Variants of a nanobody designed against F-type H+-transporting ATPase subunit delta

The target was F-type H+-transporting ATPase subunit delta from Verrucomicrobiota.

Target sequence: MKISRQARRKAKILFRLCLDGEALDPGRVRQVVAALLDQKPRGYLPILQRLRRLIAYRVAENTLSIESAAPLPDEGRSLFSELEARYGAALEKRYSVRPQLIGGMRIQKGSTVWDGSIFQRLQRLESSLA

Starting nanobody, numbered sequentially along its chain: QVQLVESGGGLVQAGGSLRLSCAASGYTGSIRIMGWFRQAPGKEREGVAAMFISGGSALYADSVKGRFTISRDKGKNTVYLQMDSLKPEDTATYYCAAFNIDIGVRDDLQWGQGTQVTVSS

A model of the two together, with the target as the first chain:
Amino acid sequence: MKISRQARRKAKILFRLCLDGEALDPGRVRQVVAALLDQKPRGYLPILQRLRRLIAYRVAENTLSIESAAPLPDEGRSLFSELEARYGAALEKRYSVRPQLIGGMRIQKGSTVWDGSIFQRLQRLESSLA
Amino acid sequence: QVQLVESGGGLVQAGGSLRLSCAASGYTGSIRIMGWFRQAPGKEREGVAAMFISGGSALYADSVKGRFTISRDKGKNTVYLQMDSLKPEDTATYYCAAFNIDIGVRDDLQWGQGTQVTVSS
Repeated sequence: MKISRQARRKAKILFRLCLDGEALDPGRVRQVVAALLDQKPRGYLPILQRLRRLIAYRVAENTLSIESAAPLPDEGRSLFSELEARYGAALEKRYSVRPQLIGGMRIQKGSTVWDGSIFQRLQRLESSLA
Repeated sequence: QVQLVESGGGLVQAGGSLRLSCAASGYTGSIRIMGWFRQAPGKEREGVAAMFISGGSALYADSVKGRFTISRDKGKNTVYLQMDSLKPEDTATYYCAAFNIDIGVRDDLQWGQGTQVTVSS
């Protein structure tokens, strides 16, 4: 069995230890990671790399984020309320400004992305002219 | 192959105590974590407590913190779950589990047969 496949399986088991019920527990994450770094079982670095990806994915699943090209007047508060009413509540709400979008905004909940930026519109036009 | 044998279950009144034990036998040298899960009728199996064999770090479900203690015999692959201030909600079949973290070791996770704990009002 390949090292990456074994690391994925063992990381999934460790990830289960990081959950209290269905919720990710930051304290348990710290304990599991600390134990791996201290004990260094064979192949712990690939395992840790995979575990970090699982944790990041779970955090993202429970996070609603808005990125806008220019600052929004209310830091997106009213948009967060509207999105939660339509698409379900999130555990975390994150707002940031990303001038690289040129204009508009990018909204993400879990793996779902709604990208209304000028940058994305230009990328789509470029692809369709190829 | 690892074999896990639980003991110490039984019937106890609310507020009482029980001590579960789990002995690991067979090819035990790669075990890094041992722990306890429980399953009540009609519910999914849930984690109760886990312990890293080296270092002694322990994890607990919030529902049992301060009431349950996981511990280990020095030099043996035997873990205990001391259960104090038992509540009717603790009624379940309790399973021992052992986890082999090391890459190259087969059988990532092994389960015992379970021991019944019943807490009466």

All structures and binding outcomes were predicted by computation, and none was measured.

The first variant combined F52N, F99E and N100D. In the nanobody, Phe52 of CDR2 had packed against target Val32 and Ala35. In its CDR3, Phe99 had rested on target Lys10, Ile13 and Leu14, and Asn100 had made a backbone hydrogen bond to target Lys10. The predicted outcome for engagement of the target was a large loss. No reliable pose emerged, perhaps because polar side chains now faced largely hydrophobic helical surfaces.

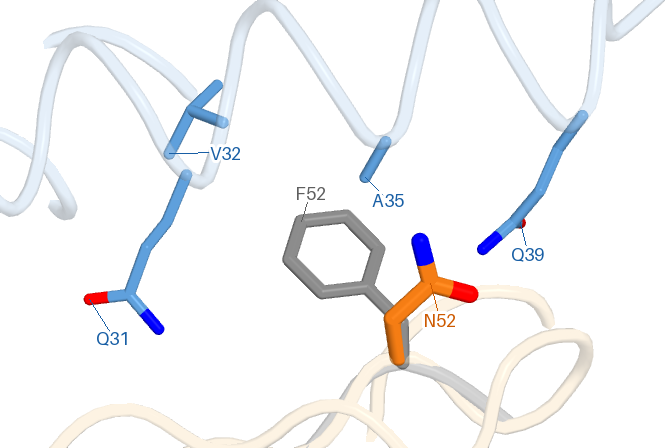
F52N, overlaid on the earlier pose near target Val32 and Ala35, with old side chains gray, new ones orange and target residues blue. Here and below, any dashes link polar atoms that lie close in one sampled model; the description keeps to bonds found in a majority of the models.

F52Y, I101L and I103P were tried together. Besides Phe52, they altered the binder's Ile101, which had touched target Leu36 and Pro41, and its Ile103, which had packed widely and paired backbones with target Arg42. Relative to the incumbent, still the starting design, they seemed to strongly disfavor the modeled complex. Its geometry became uncertain. Proline lacks an amide hydrogen and may have disrupted the pairing, although no replacement was isolated.

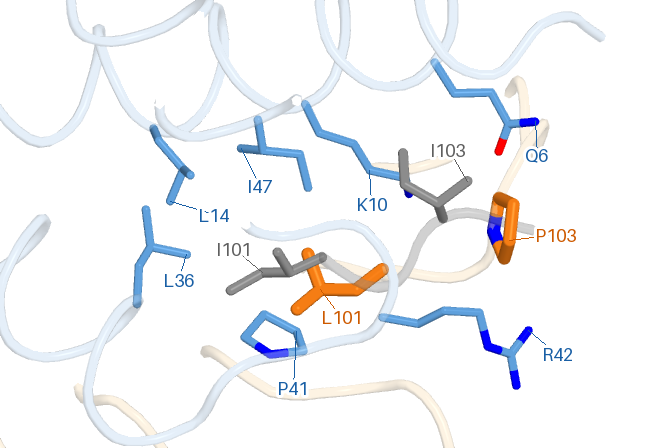
I103P and I101L, overlaid on the earlier pose near target Leu36, Pro41 and Arg42.

R32F and G104S altered the binder's CDR1 residue Arg32, which had touched target Pro41, and its Gly104, which had made a backbone hydrogen bond to target Gln6. The pair appeared beneficial to predicted binding and was carried forward. Phe32 packed against target Leu14, Ala35, Leu36 and Gln39, while Ser104 only grazed target Arg42. The binder's Ser54 also gained a hydrogen bond to target Asp38. An aromatic ring filling a hydrophobic patch between helices was a plausible explanation, although the replacements were not separated.

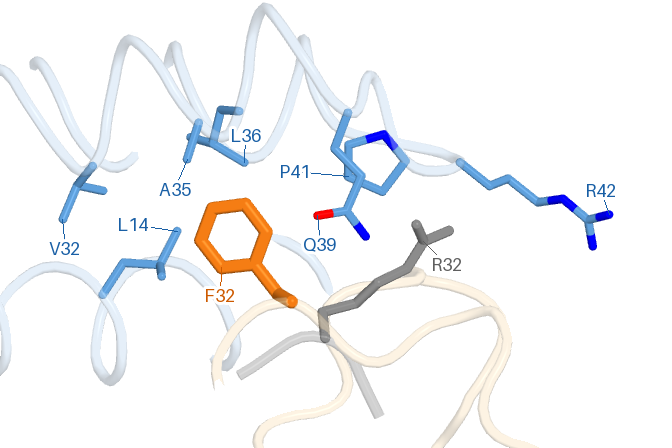
R32F near target Leu14, Ala35, Leu36 and Gln39.

F32L and S54W replaced that ring and the binder's Ser54, which had contacted target Asp38 and Gln39. The modeling suggested that the pair, versus the incumbent, greatly loosened binding. The nanobody could not be placed with confidence. Leucine may have underfilled the patch, or tryptophan may have crowded a site suited to a small polar group.

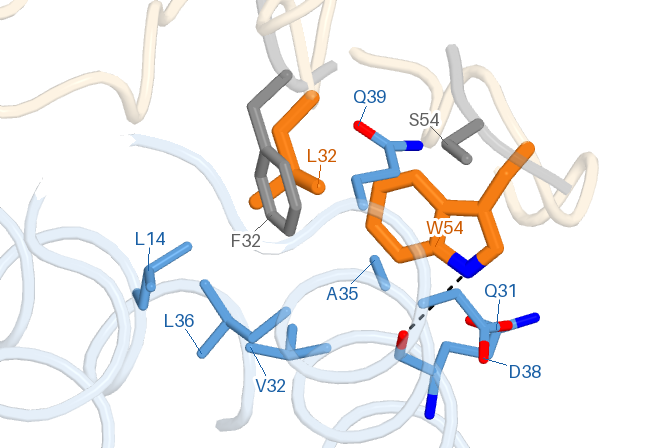
F32L and S54W near target Leu14, Leu36, Asp38 and Gln39.

L59S, D102E and D108S followed. The binder's Leu59 had packed on target Arg28, and its Asp102 on target Arg42. Its Asp108 had formed salt bridges with target Arg9 and Lys10 and touched target Ile13. The predicted outcome for target engagement was a loss. Glu102 gained a salt bridge to target Arg42, but neither serine held a stable contact. The new ion pair apparently could not offset the lost packing and salt bridges.

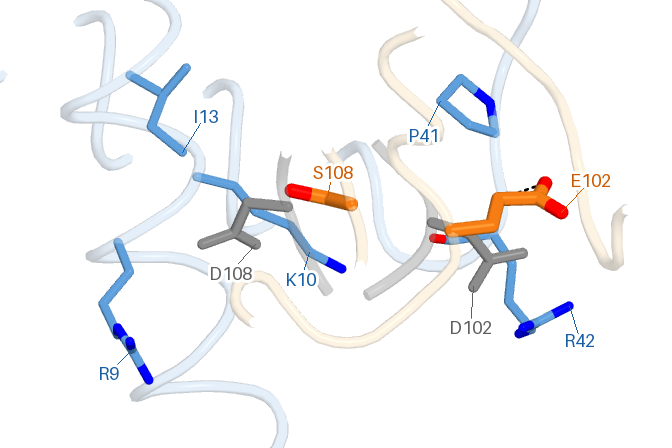
D102E and D108S near target Arg9, Lys10 and Arg42.

A58R and D108V changed the binder's Ala58, whose backbone had hydrogen-bonded to target Gln31, and again its salt-bridging Asp108. Relative to the incumbent, they seemed to disfavor the predicted complex. Arg58 merely brushed target Gln31, and Val108 kept the packing on target Lys10 and Ile13 without the salt bridges. This suggested that charge mattered at position 108, though the lost hydrogen bond may have contributed.

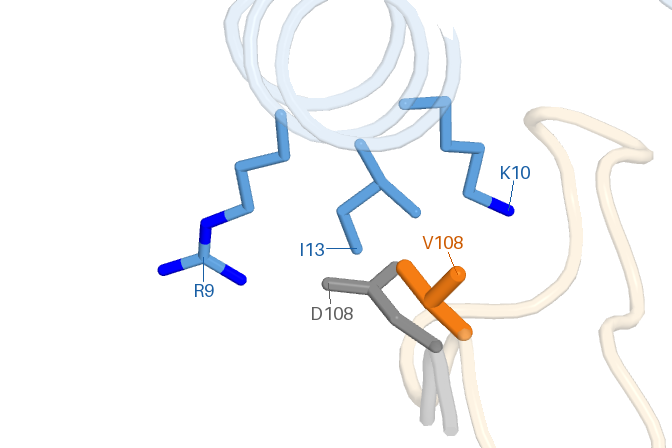
D108V near target Arg9, Lys10 and Ile13.

D102G, I103V and V105I all fell in CDR3. The binder's Asp102 had touched target Arg42, its Ile103 had contacted target Ile3, Gln6, Ala7, Arg42 and Gly43, and its Val105 had made a backbone hydrogen bond to target Lys10. The set appeared beneficial to computed binding and joined the incumbent. Gly102 made a backbone hydrogen bond to target Arg42, the backbones of Ile101 and Val103 bonded to target Lys10, and Ile105 packed on target Gln6 and Arg9. Glycine's flexibility may have let the loop resettle, but with so much packing lost at position 103, the contacts did not fully explain the gain.

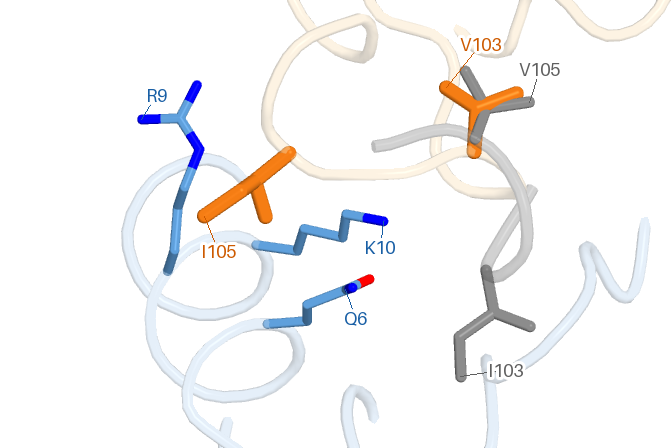
I103V and V105I near target Gln6, Arg9 and Lys10, with the old binder overlaid on the new pose.

G55N and R106P involved the binder's Gly55, which had skimmed target Asp38, and its Arg106, which had no persistent contact. The modeled complex suggested that they loosened binding versus the incumbent. Asn55 hydrogen-bonded to target Asp38, but the binder's Ser54 lost its own bond there. Pro106 scarcely reached target Arg9 and may have constrained CDR3 unfavorably.

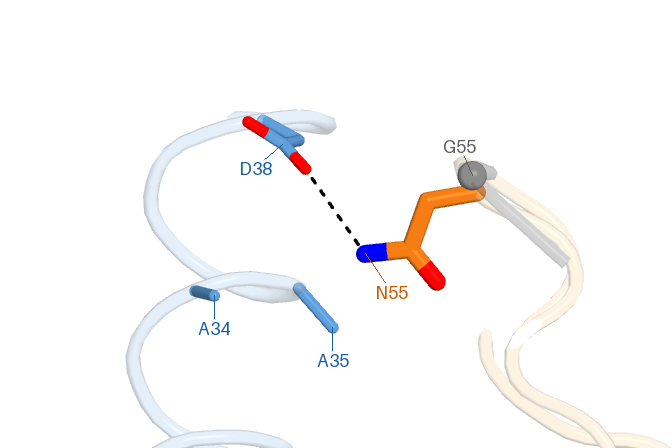
G55N near target Ala35 and Asp38.

F32M, S54T and G102S altered the binder's contacts with the target's Leu14–Ala35–Leu36 patch, Asp38 and Gln39, and Arg42, respectively. The predicted outcome for engagement was a large loss. No dependable pose was obtained. Flexible methionine may have replaced the flat ring poorly, but the added bulk at positions 54 and 102 could also have been responsible.

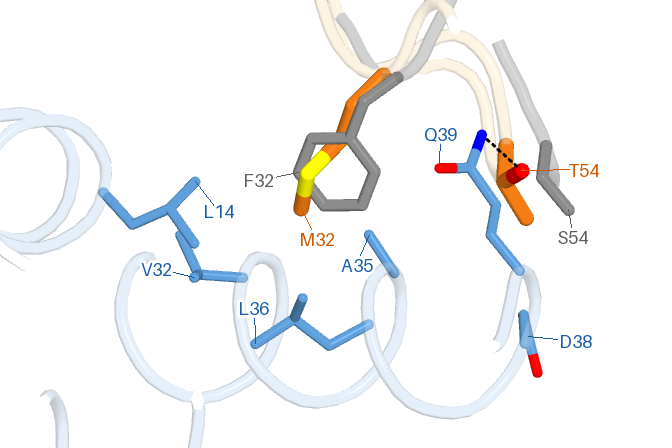
F32M and S54T near target Leu14, Leu36, Asp38 and Gln39.

I33S and L109I changed the binder's Ile33, which had packed on target Leu17, and its Leu109, which had grazed target Arg9. Relative to the incumbent, they seemed to markedly disfavor the computed complex. Ile109 reached target Ile13, but Ser33 held no lasting contact, and the binder's Ile101 and Val103 lost their bonds to target Lys10. Removing the hydrophobic partner of target Leu17 was a likely cost.

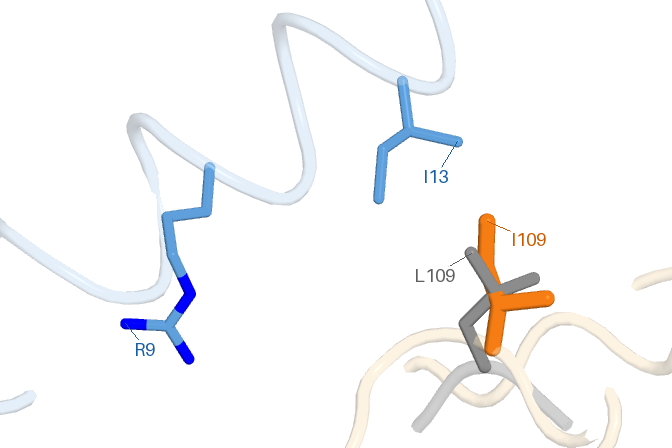
L109I near target Arg9 and Ile13.

I31V, F32K and V103T came next. The backbones of the binder's Ile31 and Val103 had bonded to target Gln39 and Lys10, respectively, and its Phe32 had occupied the hydrophobic patch. The set appeared highly detrimental to predicted binding. The model gave no trustworthy arrangement. Lysine would be costly to bury in that patch, making it the likeliest, though unproven, cause.

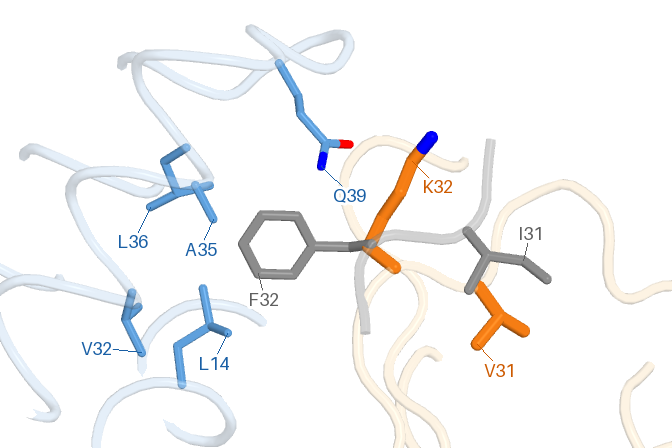
F32K and I31V near target Leu14, Leu36 and Gln39.

G55N, F99L and G102D altered the binder's Gly55 beside target Asp38, its Phe99 on target Lys10, Ile13 and Leu14, and its Gly102, bonded to target Arg42. The modeled complex suggested that they left binding essentially unchanged, and the incumbent was retained. Asn55 again took over the bond to target Asp38, Leu99 packed only on target Ile13, and Asp102 touched target Arg42. A smaller hydrophobe thus seemed tolerable at position 99, and glycine dispensable at 102. The result also pointed toward R106P as the cause of the earlier loss with G55N.

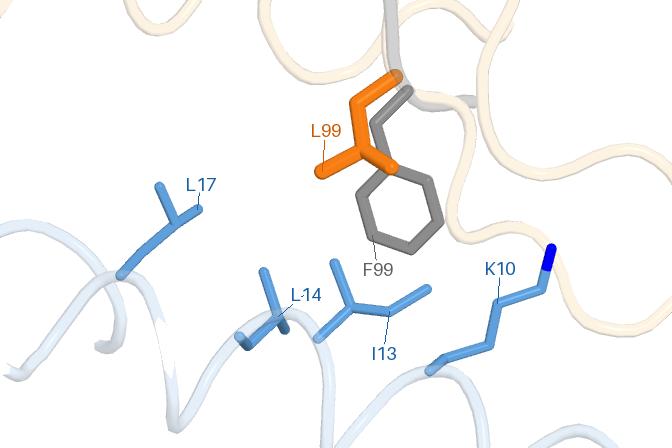
F99L near target Lys10, Ile13 and Leu14.

F52T and I105V shortened the binder's Phe52, which had covered target Gln31, Val32 and Ala35, and its Ile105, which had lain against target Gln6 and Arg9. The computed outcome for engagement was a large loss. The binding mode was left unresolved. Since valine at 105 had supported a pose in earlier designs, removal of the ring was the more probable cause.

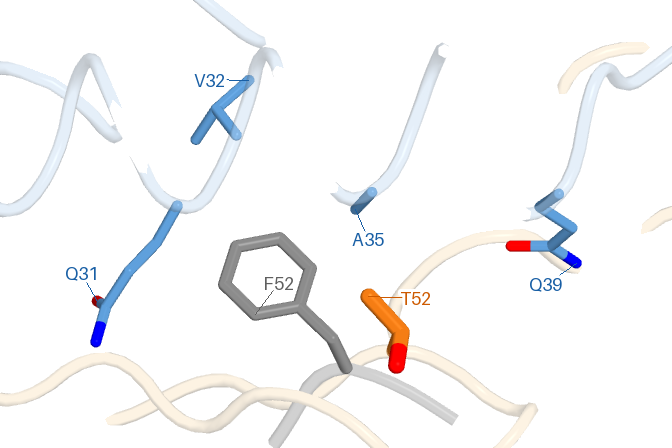
F52T near target Gln31, Val32 and Ala35.

F99Q and D108I replaced the binder's Phe99, packed on the target helix bearing Ile13, and its Asp108, salt-bridged to target Arg9. Relative to the incumbent, they seemed to strongly disfavor the predicted complex. No convincing pose remained, possibly because a polar group now faced a hydrophobic surface and a hydrophobe faced basic residues.

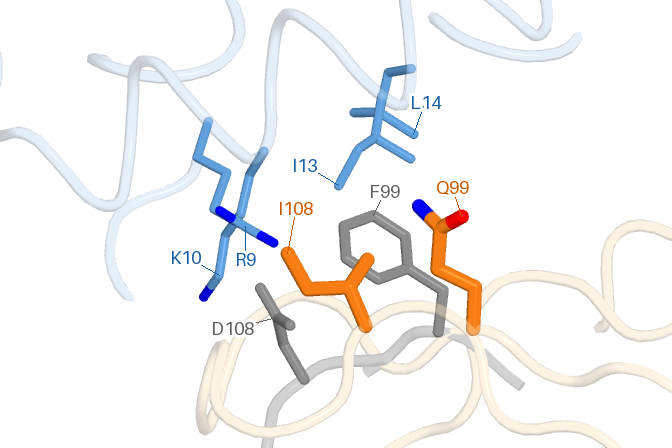
F99Q and D108I near target Arg9, Lys10, Ile13 and Leu14.

I33A and S54G trimmed the binder side chains that had contacted target Leu17 (Ile33) and target Asp38 and Gln39 (Ser54). The pair appeared very detrimental to modeled binding. Ala33 made no stable contact, and Gly54 only skirted its former partners. Both the lost packing and the missing hydroxyl may have contributed.

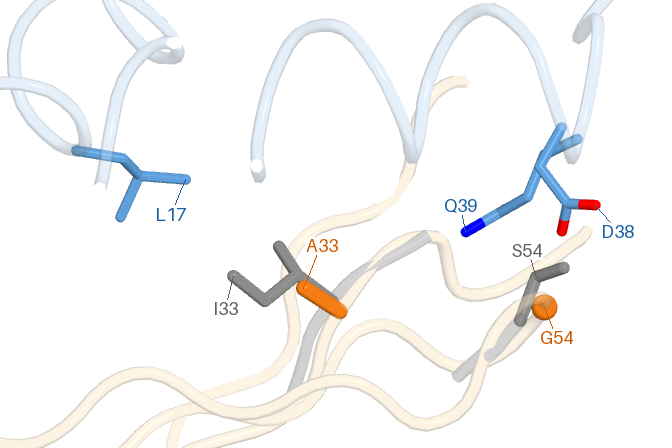
S54G and I33A near target Leu17, Asp38 and Gln39.

I33V and S57G changed the binder's Ile33, on target Leu17, and its Ser57, which had lightly touched target Gln31. The modeled complex suggested no appreciable change in binding, and the incumbent stood. Val33 still brushed target Leu17, and Gly57 stayed marginally in contact with target Gln31. Unlike serine or alanine, valine apparently kept enough hydrophobic bulk.

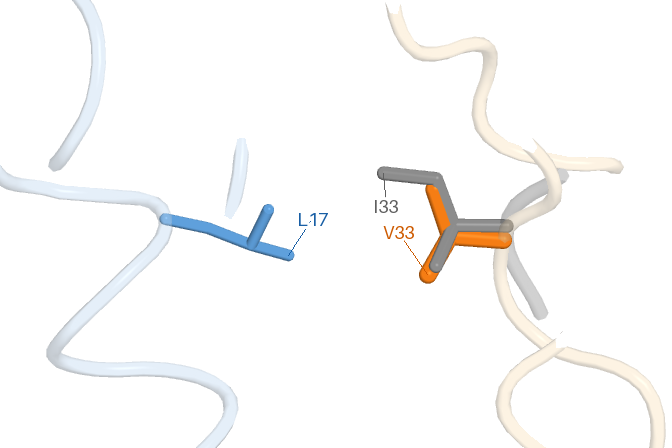
I33V near target Leu17.

The best design carried R32F, D102G, I103V, G104S and V105I. It was predicted to bind better than the start, with moderate confidence in its interface.

Final sequence: QVQLVESGGGLVQAGGSLRLSCAASGYTGSIFIMGWFRQAPGKEREGVAAMFISGGSALYADSVKGRFTISRDKGKNTVYLQMDSLKPEDTATYYCAAFNIGVSIRDDLQWGQGTQVTVSS

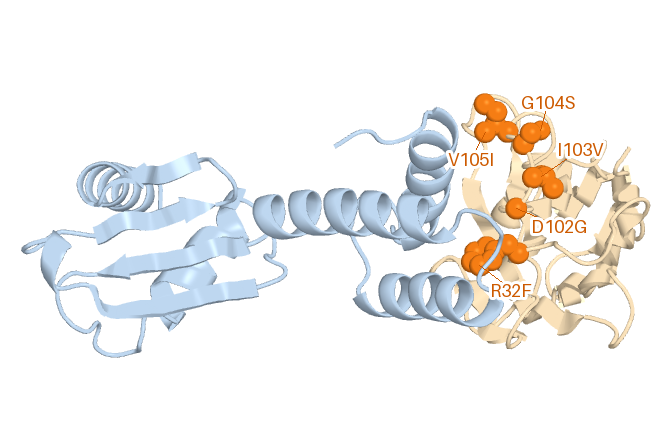
The final complex, with the target pale blue, the binder pale orange and side chains differing from the start as orange spheres.

Although replacements were always tested in groups, the predictions favored hydrophobic cover of the target helices. This meant phenylalanine at binder position 32 against target Leu14, Ala35 and Leu36, phenylalanine at 52 against target Val32 and Ala35, isoleucine or valine at 33 near target Leu17, and phenylalanine or leucine at 99 on target Ile13. At the polar margins, they favored serine at binder position 54 beside target Asp38, aspartate at 108 beside target Arg9 and Lys10, and a CDR3 backbone able to hydrogen-bond to target Lys10. They argued against polar or very small side chains at the hydrophobic positions, removal of the charge at 108 and, more tentatively, proline at 103 or 106.